# Fitting a nanobody to the surface of EthD

The surface covered by this nanobody was made of helices, neighbouring strands and the loops between them, with oily and aromatic side chains lying among polar and charged ones. It belonged to EthD, an ethyl tert-butyl ether degradation protein from Sphingomonadaceae. Every structure here was a computed model, and every binding outcome a prediction from such models, with nothing measured.

The target sequence: MARYLLLALNGPTSGEGDEETYNEWYRTTHLPDLLALDGIETAERFEVVMSNTQWPYVAAYTIETDDIDTLLQDMTDKPRPFSPTFDRSKSAFILARKLKD

The starting nanobody, 121 residues long: QVQLVESGGGLVQAGGSLRLSCAASGFTIKVYNAAWYRQAPGKEREWVAAISGTGGTTRYADSVKGRFTISRDNAKNTVYLQMNSLKPEDTAVYYCNVYLDLGDAGILEYWGQGTQVTVSA

The two are predicted to dock like this:
């Protein structure tokens, strides 16, 4: 088993009320859906308070798996409905494996 | 450097066959879904075929069903398009595409530079 950190950096569309809808969807639908995937241990969201980048929010997932490739394939192959207030044009990610001490 | 490089294009007579290859370097394609697209002069790029990361699911445009076969060899980091019973209307630049859709983490997508296929009457 190896441990990973997946950071999803994204934000809402810029319409009136979009940020509230986006945050509600993330909390009530998206995080629970990802926690149901095998290998994802925790899922938490953070509001960015300081950055030299453009993304206003971070979703942080901890992962423990012996086959990260299967998890990535499962994420790609099992579609999940996304809120229209999720701005797909402004997203980035970091997938990192925990260093061994 | 991350690259996709297509090869295997060329000139062929109608009814002939070609096999295109798309080789990845700088990354491993086995987690990515892959596809072939084509673009004829003066037309929009159109989807031709797709294959899942595992190779278990393939899909084809109606215009090529029964004539073209997409496949992959993950050990060789390569995707293929076998084109049989070629027609002049198959003349186009063929592009390889791979993508990984990680949902809220975004999409990773790479495109090749294309390889020319010309089918003479």
């Amino acid at each position: 088993m190896a441990r990973y950190l997946l950071l999803a950096l994204n934000g809402p569309t810029s319409g009136e009320g979009d940020e509230e809808t986006y945050n509600e969807w993330y909390r009530t639908t998206h995080l629970p859906d990802l926690l149901a995937l095998d290998g994802i241990e925790t899922a938490e969201r953070f509001e960015v308070v300081m950055s030299n980048t453009q993304w206003p929010y971070v979703a942080a997932y901890t992962i423990e798996t012996d086959d990260i490739d299967t998890l990535l394939q499962d994420m790609t192959d099992k579609p999940r409905p996304f809120s229209p207030t999720f701005d797909r044009s402004k997203s980035a990610f970091i997938l990192a494996r925990k260093l061994k001490d | 450097q991350v690259q996709l490089v297509e090869s295997g294009g060329g000139l062929v007579q109608a009814g002939g066959s070609l096999r295109l290859s798309c080789a990845a370097s700088g990354f491993t394609i086995k987690v990515y879904n892959a596809a072939w697209y084509r673009q004829a002069p003066g037309k929009e790029r159109e989807w031709v075929a797709a294959i899942s990361g595992t190779g278990g699911t393939t899909r084809y445009a109606d215009s090529v069903k029964g004539r073209f076969t997409i496949s992959r060899d993950n050990a060789k980091n390569t995707v293929y398009l076998q084109m049989n019973s070629l027609k002049p209307e198959d003349t186009a630049v063929y592009y390889c595409n791979v993508y990984l859709d990680l949902g809220d983490a975004g999409i990773l997508e790479y495109w090749g530079q294309g390889t020319q296929v010309t089918v003479s009457a």

Residues are numbered sequentially along each chain, without an antibody numbering scheme. At the outset, the binder's Lys30 and Val31, in CDR1, rested against target Asp69. CDR3 supplied the other main contacts: Leu100 and Asp101 met target Thr76, while Leu102, Ala105 and Leu108 gathered around target Phe93, and Asp104 hydrogen-bonded to target Asn10, Tyr26, His30 and Tyr61.

Each variant was built on the best design so far, which we will call the baseline, and was compared with it.

## CDR3 and the neighbouring CDR2

The first variant combined G103R and L108P in CDR3. Put simply, the pair made the binder stick far less tightly in the prediction. Gly103 had only grazed target Phe82, Phe86 and Arg88, and Leu108 had leaned on target Phe93. Afterwards, the binder could not be placed reliably. A new positive charge or a proline-constrained backbone might have been responsible, but the swaps were not tested apart.

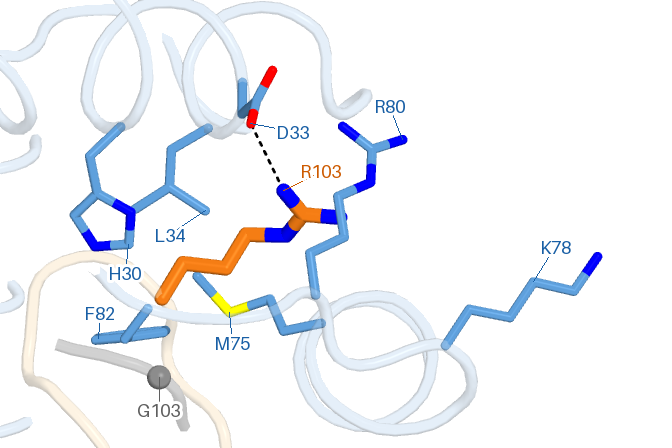
G103R is shown near target His30, Asp33, Arg80 and Phe82, with the old side chain gray, the new one orange and target residues blue. Dashes in these pictures mark polar contacts in a single prediction; only those that persist from model to model count as bonds in the text.

If G53A and G56V were made in CDR2, the binder was expected to bind worse. Gly53 had brushed target Gln73, while Gly56 had no consistent partner. No dependable complex emerged, so the contacts could not explain the loss.

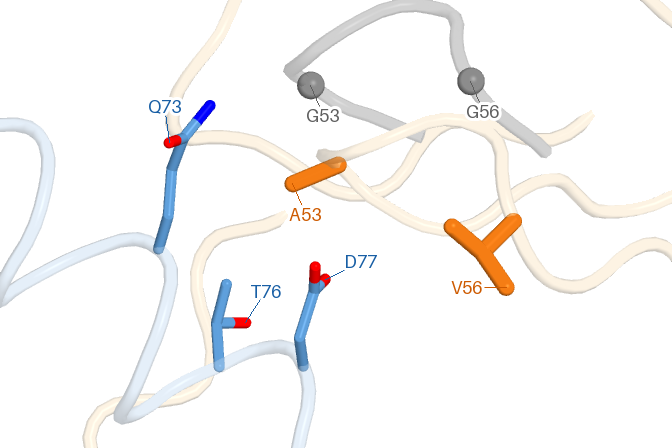
G53A and G56V are shown with target Gln73, Thr76 and Asp77.

When S52T and G53T were introduced into the same loop, predicted binding improved. Ser52 had made no lasting contact, but Thr52 settled against target Asp77. Thr53 lay along Gln73, Thr76 and Asp77 of the target helix, hydrogen-bonding to Asp77 through both backbone and side chain. Threonine offers a methyl group for packing and a hydroxyl for bonding, which plausibly suited this polar surface. Both swaps entered the baseline.

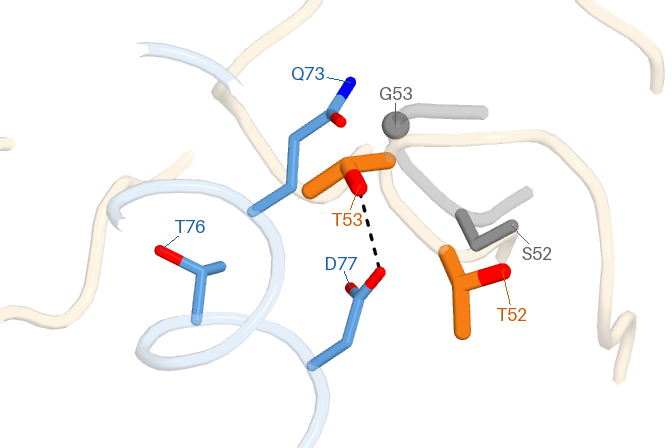
S52T and G53T are shown beside target Gln73, Thr76 and Asp77.

## CDR3 among the target's helices, strands and loops

In the modelled complex, G106Q in CDR3 was a strongly affinity-reducing change. Gly106 had skimmed target Ser91, whereas Gln106 pressed against it and added a backbone hydrogen bond. However, binder Leu102 lost target Leu72, and binder Ala105 lost target Ala8. The local gain may have come at the expense of how the whole loop sat.

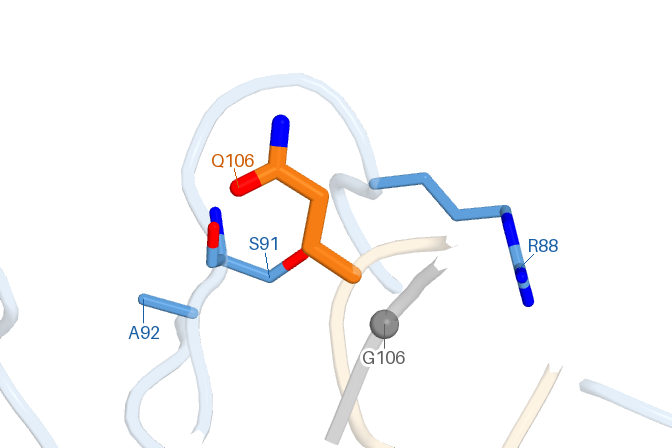
G106Q is shown with target Arg88, Ser91 and Ala92.

Put simply, D101T made the binder's predicted grip far looser. Asp101 had formed a backbone hydrogen bond to target Thr76 and a salt bridge with target Arg88, and threonine kept neither. Further along CDR3, Asp104 lost its bond to target His30, and Ala105 left target Ala8. Threonine branches close to the backbone, so it may have distorted the loop.

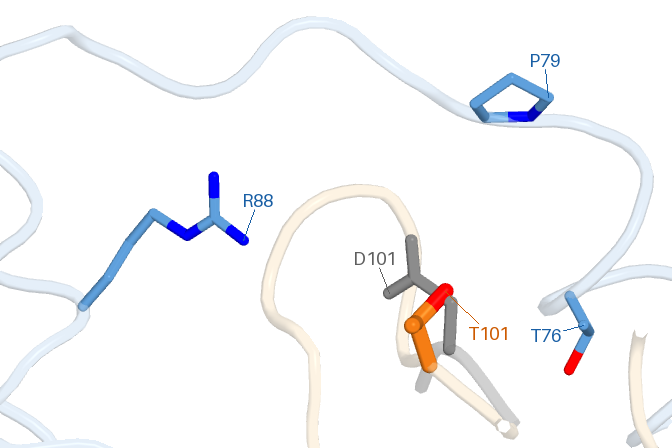
D101T is shown with target Thr76, Pro79 and Arg88.

If G103Y was made, the binder was predicted to bind far better. Where glycine had scarcely reached target Phe82, tyrosine nestled among target His30, Leu34, Met75, Arg80 and Phe82, and hydrogen-bonded to the target backbone at Met75 and Lys78. The ring apparently filled a vacant pocket while the hydroxyl anchored its tip. Binder Leu102 and Asp104 each gave up some packing, but Tyr103 joined the baseline.

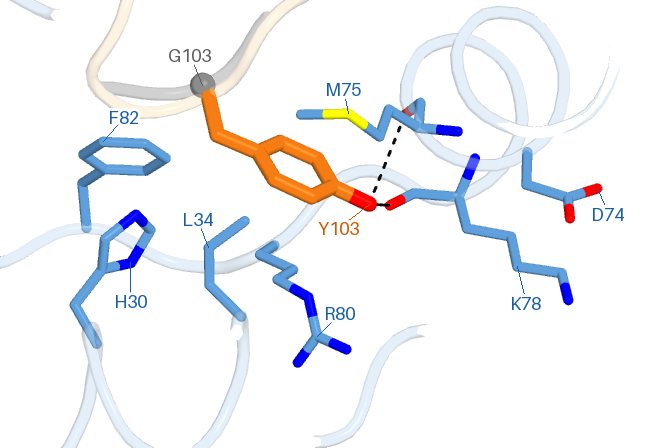
G103Y is shown among target His30, Leu34, Met75, Lys78, Arg80 and Phe82.

When T53A and Y103G were introduced together, computed binding was greatly weakened. Ala53 kept only the backbone bond to target Asp77, and its neighbour Thr52 lost hold of that residue. Gly103 left the pocket empty again. Both loops thus surrendered contacts, although their shares of the loss could not be separated.

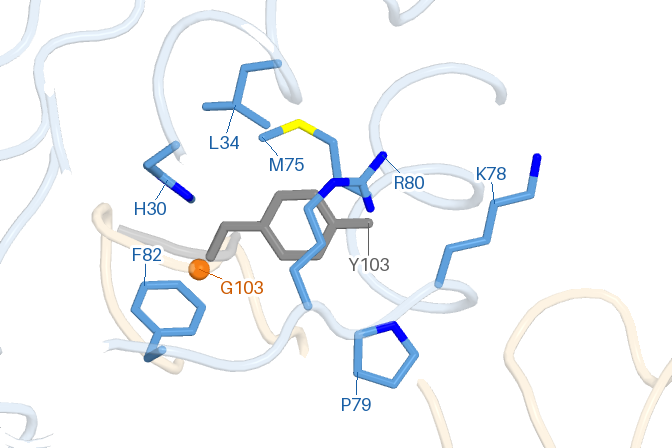
Y103G is shown with target His30, Leu34, Met75, Arg80 and Phe82.

The variant pairing D101Q with D104Y sharply reduced predicted affinity. Binder Asp101 had bonded to target Thr76, and Asp104 had sat within a polar network formed by target Tyr26, His30 and Tyr61. The new sequence gave no trustworthy binding arrangement. A bulky tyrosine may have overcrowded that site, though the glutamine could also have contributed.

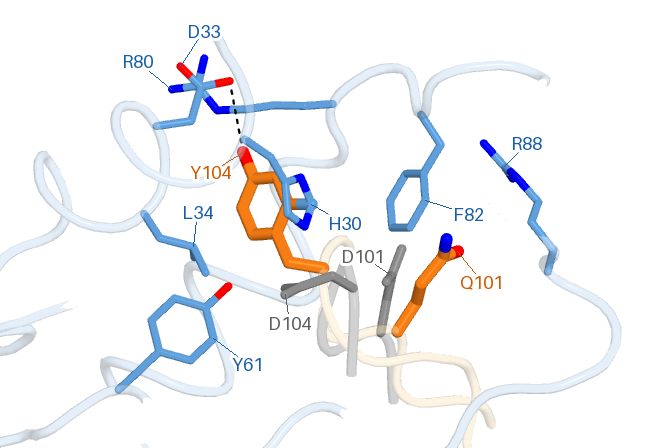
D104Y and D101Q are shown with target His30, Tyr61, Phe82 and Arg88.

In plain terms, Y103L with A105F made the modelled binder stick far less tightly. Tyr103 had filled its pocket, and little Ala105 had fitted against Leu6, Ala8 and Phe93 on the target's strands. With the new complex uncertain, we can only infer the cause: leucine lacked the ring and hydroxyl, and phenylalanine may have been too large for alanine's space.

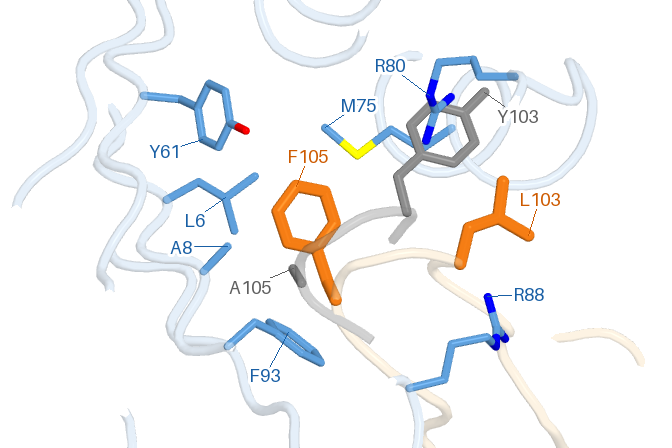
Y103L and A105F are shown with target Leu6, Ala8, Met75, Arg80 and Phe93.

## CDR1 and the flanks of CDR3

If N33A in CDR1 and L108Q in CDR3 were made, the binder was expected to bind better. Binder position 33 only brushed target Thr76 and Asp77, before and after, and Gln108 made less contact with target Phe93 than leucine had. Elsewhere, binder Tyr103 gained a contact with target Pro79. These small shifts did not clearly explain the improvement. Both swaps were carried into the baseline.

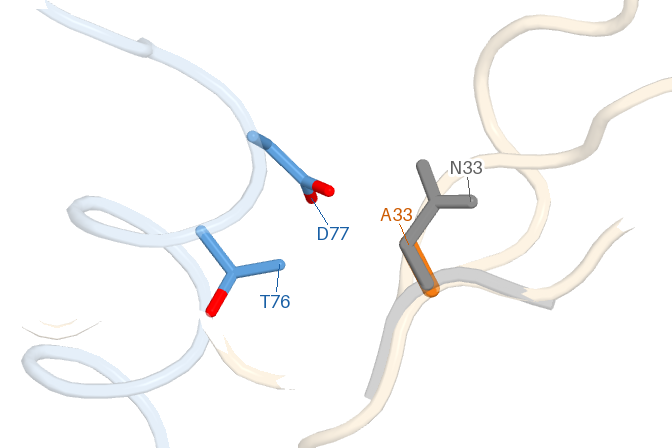
N33A is shown near target Thr76 and Asp77.

When K30R and L100W were introduced into that baseline, predicted binding fell steeply. In CDR1, Arg30 preserved lysine's contacts, including the salt bridge to target Asp69. In CDR3, Leu100 had hardly engaged the target, whereas Trp100 lay against its Phe93. Binder Leu102 exchanged target Phe93 for Leu72, and binder Asp101 lost its salt bridge. Crowding by tryptophan seemed the likelier cause, though it was not isolated.

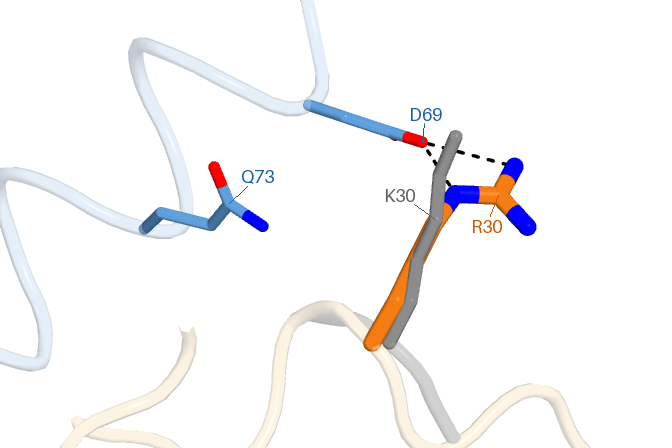
K30R is shown with target Asp69 and Gln73.

## Around the target helix and the loop beyond it

For the binder in complex with EthD, Y103F was computed to be an affinity-reducing change. Phenylalanine retained most of tyrosine's packing, apart from target Pro79, but could not hydrogen-bond to the target backbone at Met75 and Lys78. Because only a hydroxyl had been removed, this comparison suggested that the polar tip added something beyond the ring.

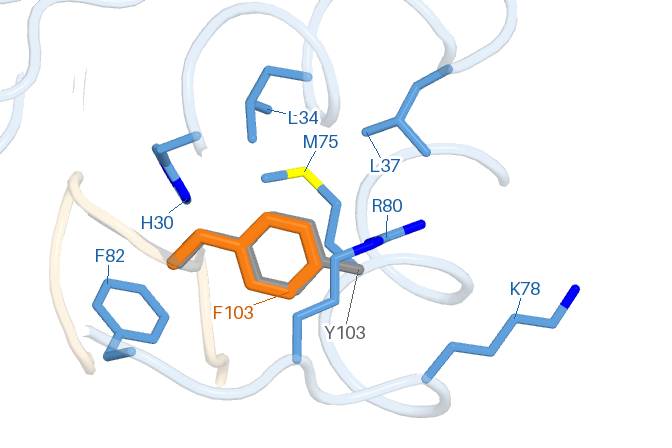
Y103F is shown among target His30, Leu34, Met75, Lys78 and Phe82.

Put simply, D101P left the binder with a far weaker predicted hold. Asp101 had linked CDR3 to target Thr76 and Arg88, and with proline no convincing complex was found. Proline has no backbone amide hydrogen and restricts how a chain can turn, either of which could have upset the bond to Thr76.

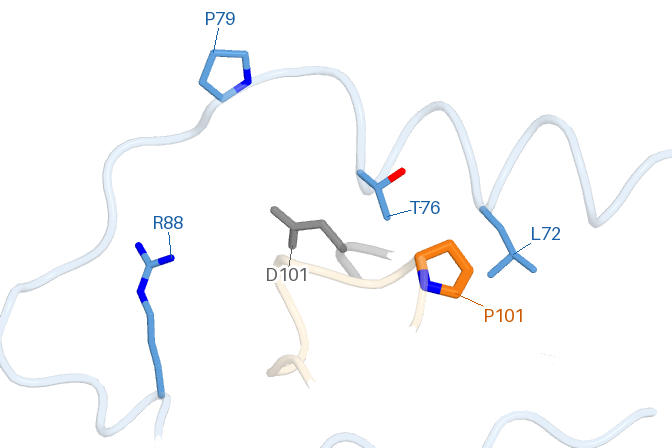
D101P is shown with target Leu72, Thr76, Pro79 and Arg88.

If T53V was made in CDR2, the binder was predicted to bind far worse. Valine has nearly threonine's shape, and it kept the packing against target Gln73, Thr76 and Asp77, along with the backbone bond. The side-chain hydrogen bond to Asp77 disappeared, as did binder Lys30's packing against target Asp69. Putting a methyl where a hydroxyl had partnered a carboxylate probably explained much of the cost.

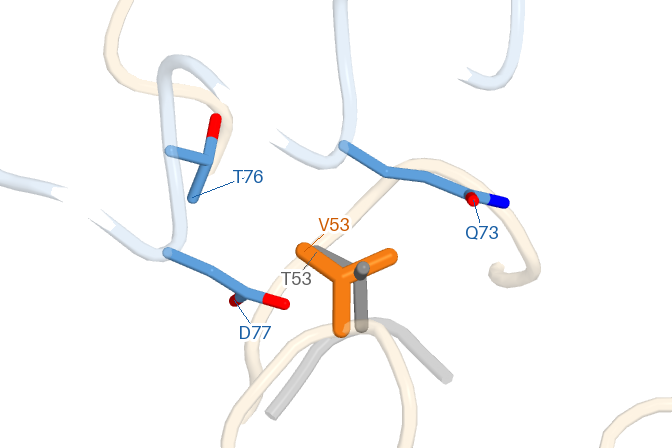
T53V is shown beside target Gln73, Thr76 and Asp77.

When K30V and Y103W were introduced, modelled binding was left essentially unchanged. Val30 lost the packing and salt bridge with target Asp69 but kept its backbone bond to target Gln73. Trp103 traded target Pro79 and Phe82 for Asp33 and Leu37, and still bonded to the backbone of Met75 and Lys78. Tryptophan, another ring with a hydrogen-bond donor, seemed a workable substitute, although opposing effects of the swaps might have cancelled. The baseline kept Lys30 and Tyr103.

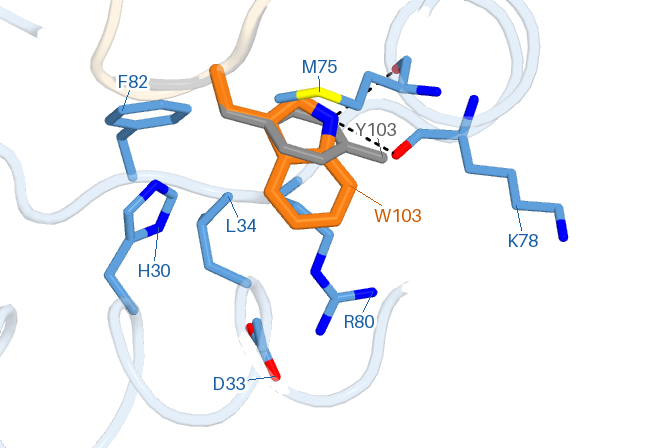
Y103W is shown among target His30, Asp33, Leu34, Met75 and Lys78.

The D101N variant was, by prediction, an affinity-neutral change. Asparagine lost the salt bridge to target Arg88, yet kept the backbone bond to target Thr76 and added a bond between their main chains. Since threonine and proline had fared so poorly here, aspartate's shape and the link to Thr76 appeared to matter more than its charge. Asp101 stayed in the baseline.

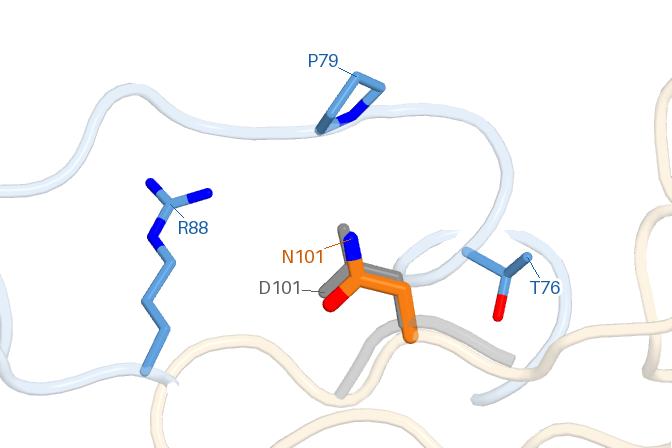
D101N is shown with target Thr76, Pro79 and Arg88.

## The site around target Tyr26, His30 and Tyr61

Put simply, D104L made the binder stick far less tightly in the model. Leucine found oily company in target Leu6, Ala8, Leu34, Tyr61, Met75 and Phe93, but abandoned aspartate's hydrogen bonds to target Asn10, Tyr26, His30 and Tyr61. Binder Tyr103 also lost its hold on target Met75. Hydrophobic packing apparently could not replace the polar network.

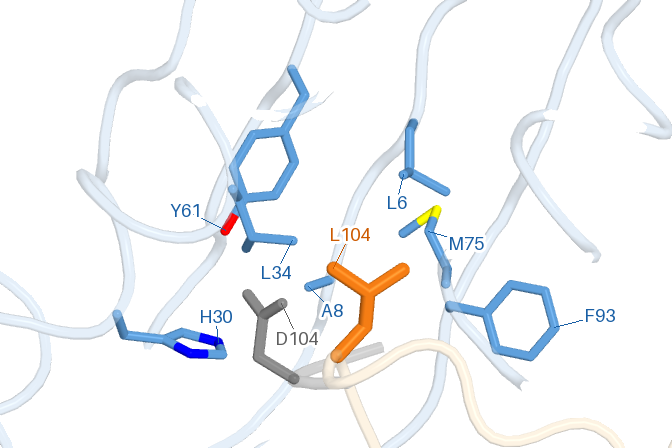
D104L is shown with target Leu6, Ala8, His30, Tyr61 and Phe93.

If D104K and I107V were made together, the binder was expected to bind far worse. Lys104 lost aspartate's hydrogen bonds and lay against target Phe82, Phe86 and Arg88, bringing its positive charge close to the arginine's. Val107 only grazed target Arg88, where isoleucine had rested firmly. The lost network and charge repulsion were plausible causes, though the shorter valine may have added to them.

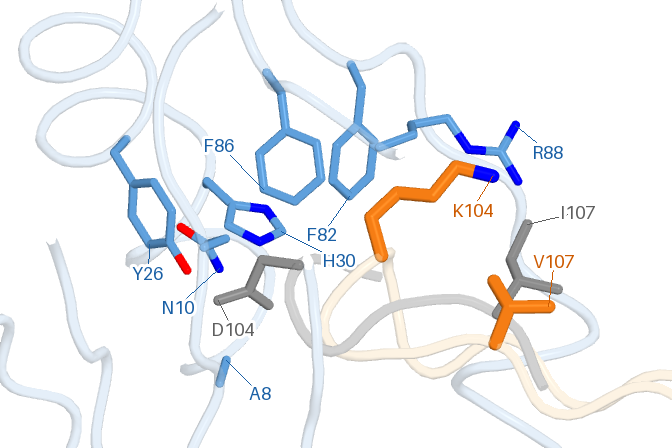
D104K and I107V are shown with target Tyr26, His30, Phe82, Phe86 and Arg88.

## The interface as a whole

The best design overall carried N33A, S52T, G53T, G103Y and L108Q, and was predicted to bind far better than the starting nanobody, with a confidently modelled interface.

Its sequence: QVQLVESGGGLVQAGGSLRLSCAASGFTIKVYAAAWYRQAPGKEREWVAAITTTGGTTRYADSVKGRFTISRDNAKNTVYLQMNSLKPEDTAVYYCNVYLDLYDAGIQEYWGQGTQVTVSA

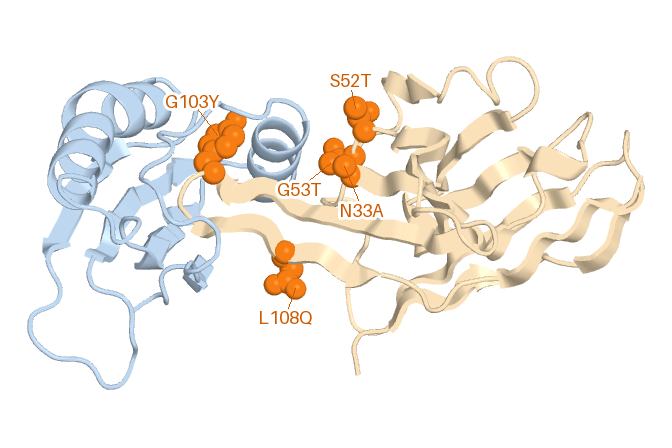
The whole final complex is shown with the target pale blue, the binder pale orange and the side chains that differ from the start as orange spheres.

So what did this target want from a binder? The predictions favored an interface carried by CDR3 and supported by CDR2. At binder position 103, they favored an aromatic ring able to donate a hydrogen bond to the target backbone: tyrosine, or possibly tryptophan. At 104, they favored aspartate facing target Tyr26, His30 and Tyr61, and at 101, aspartate or asparagine beside target Thr76. In CDR2, they favored threonine at 53, its hydroxyl paired with target Asp77, alongside a threonine at 52 that was never tested alone. Binder Ala33 and Gln108 were likewise supported only as a pair.

The predictions argued against removing the hydroxyl at binder position 53, leaving 103 without a donor, making 104 oily or positive, or placing threonine or proline at 101. They also favored keeping glycine at 106 and, less certainly, avoiding large rings at 100 and 105. Added bulk paid off most clearly where it filled an open pocket and satisfied the polar groups lining it.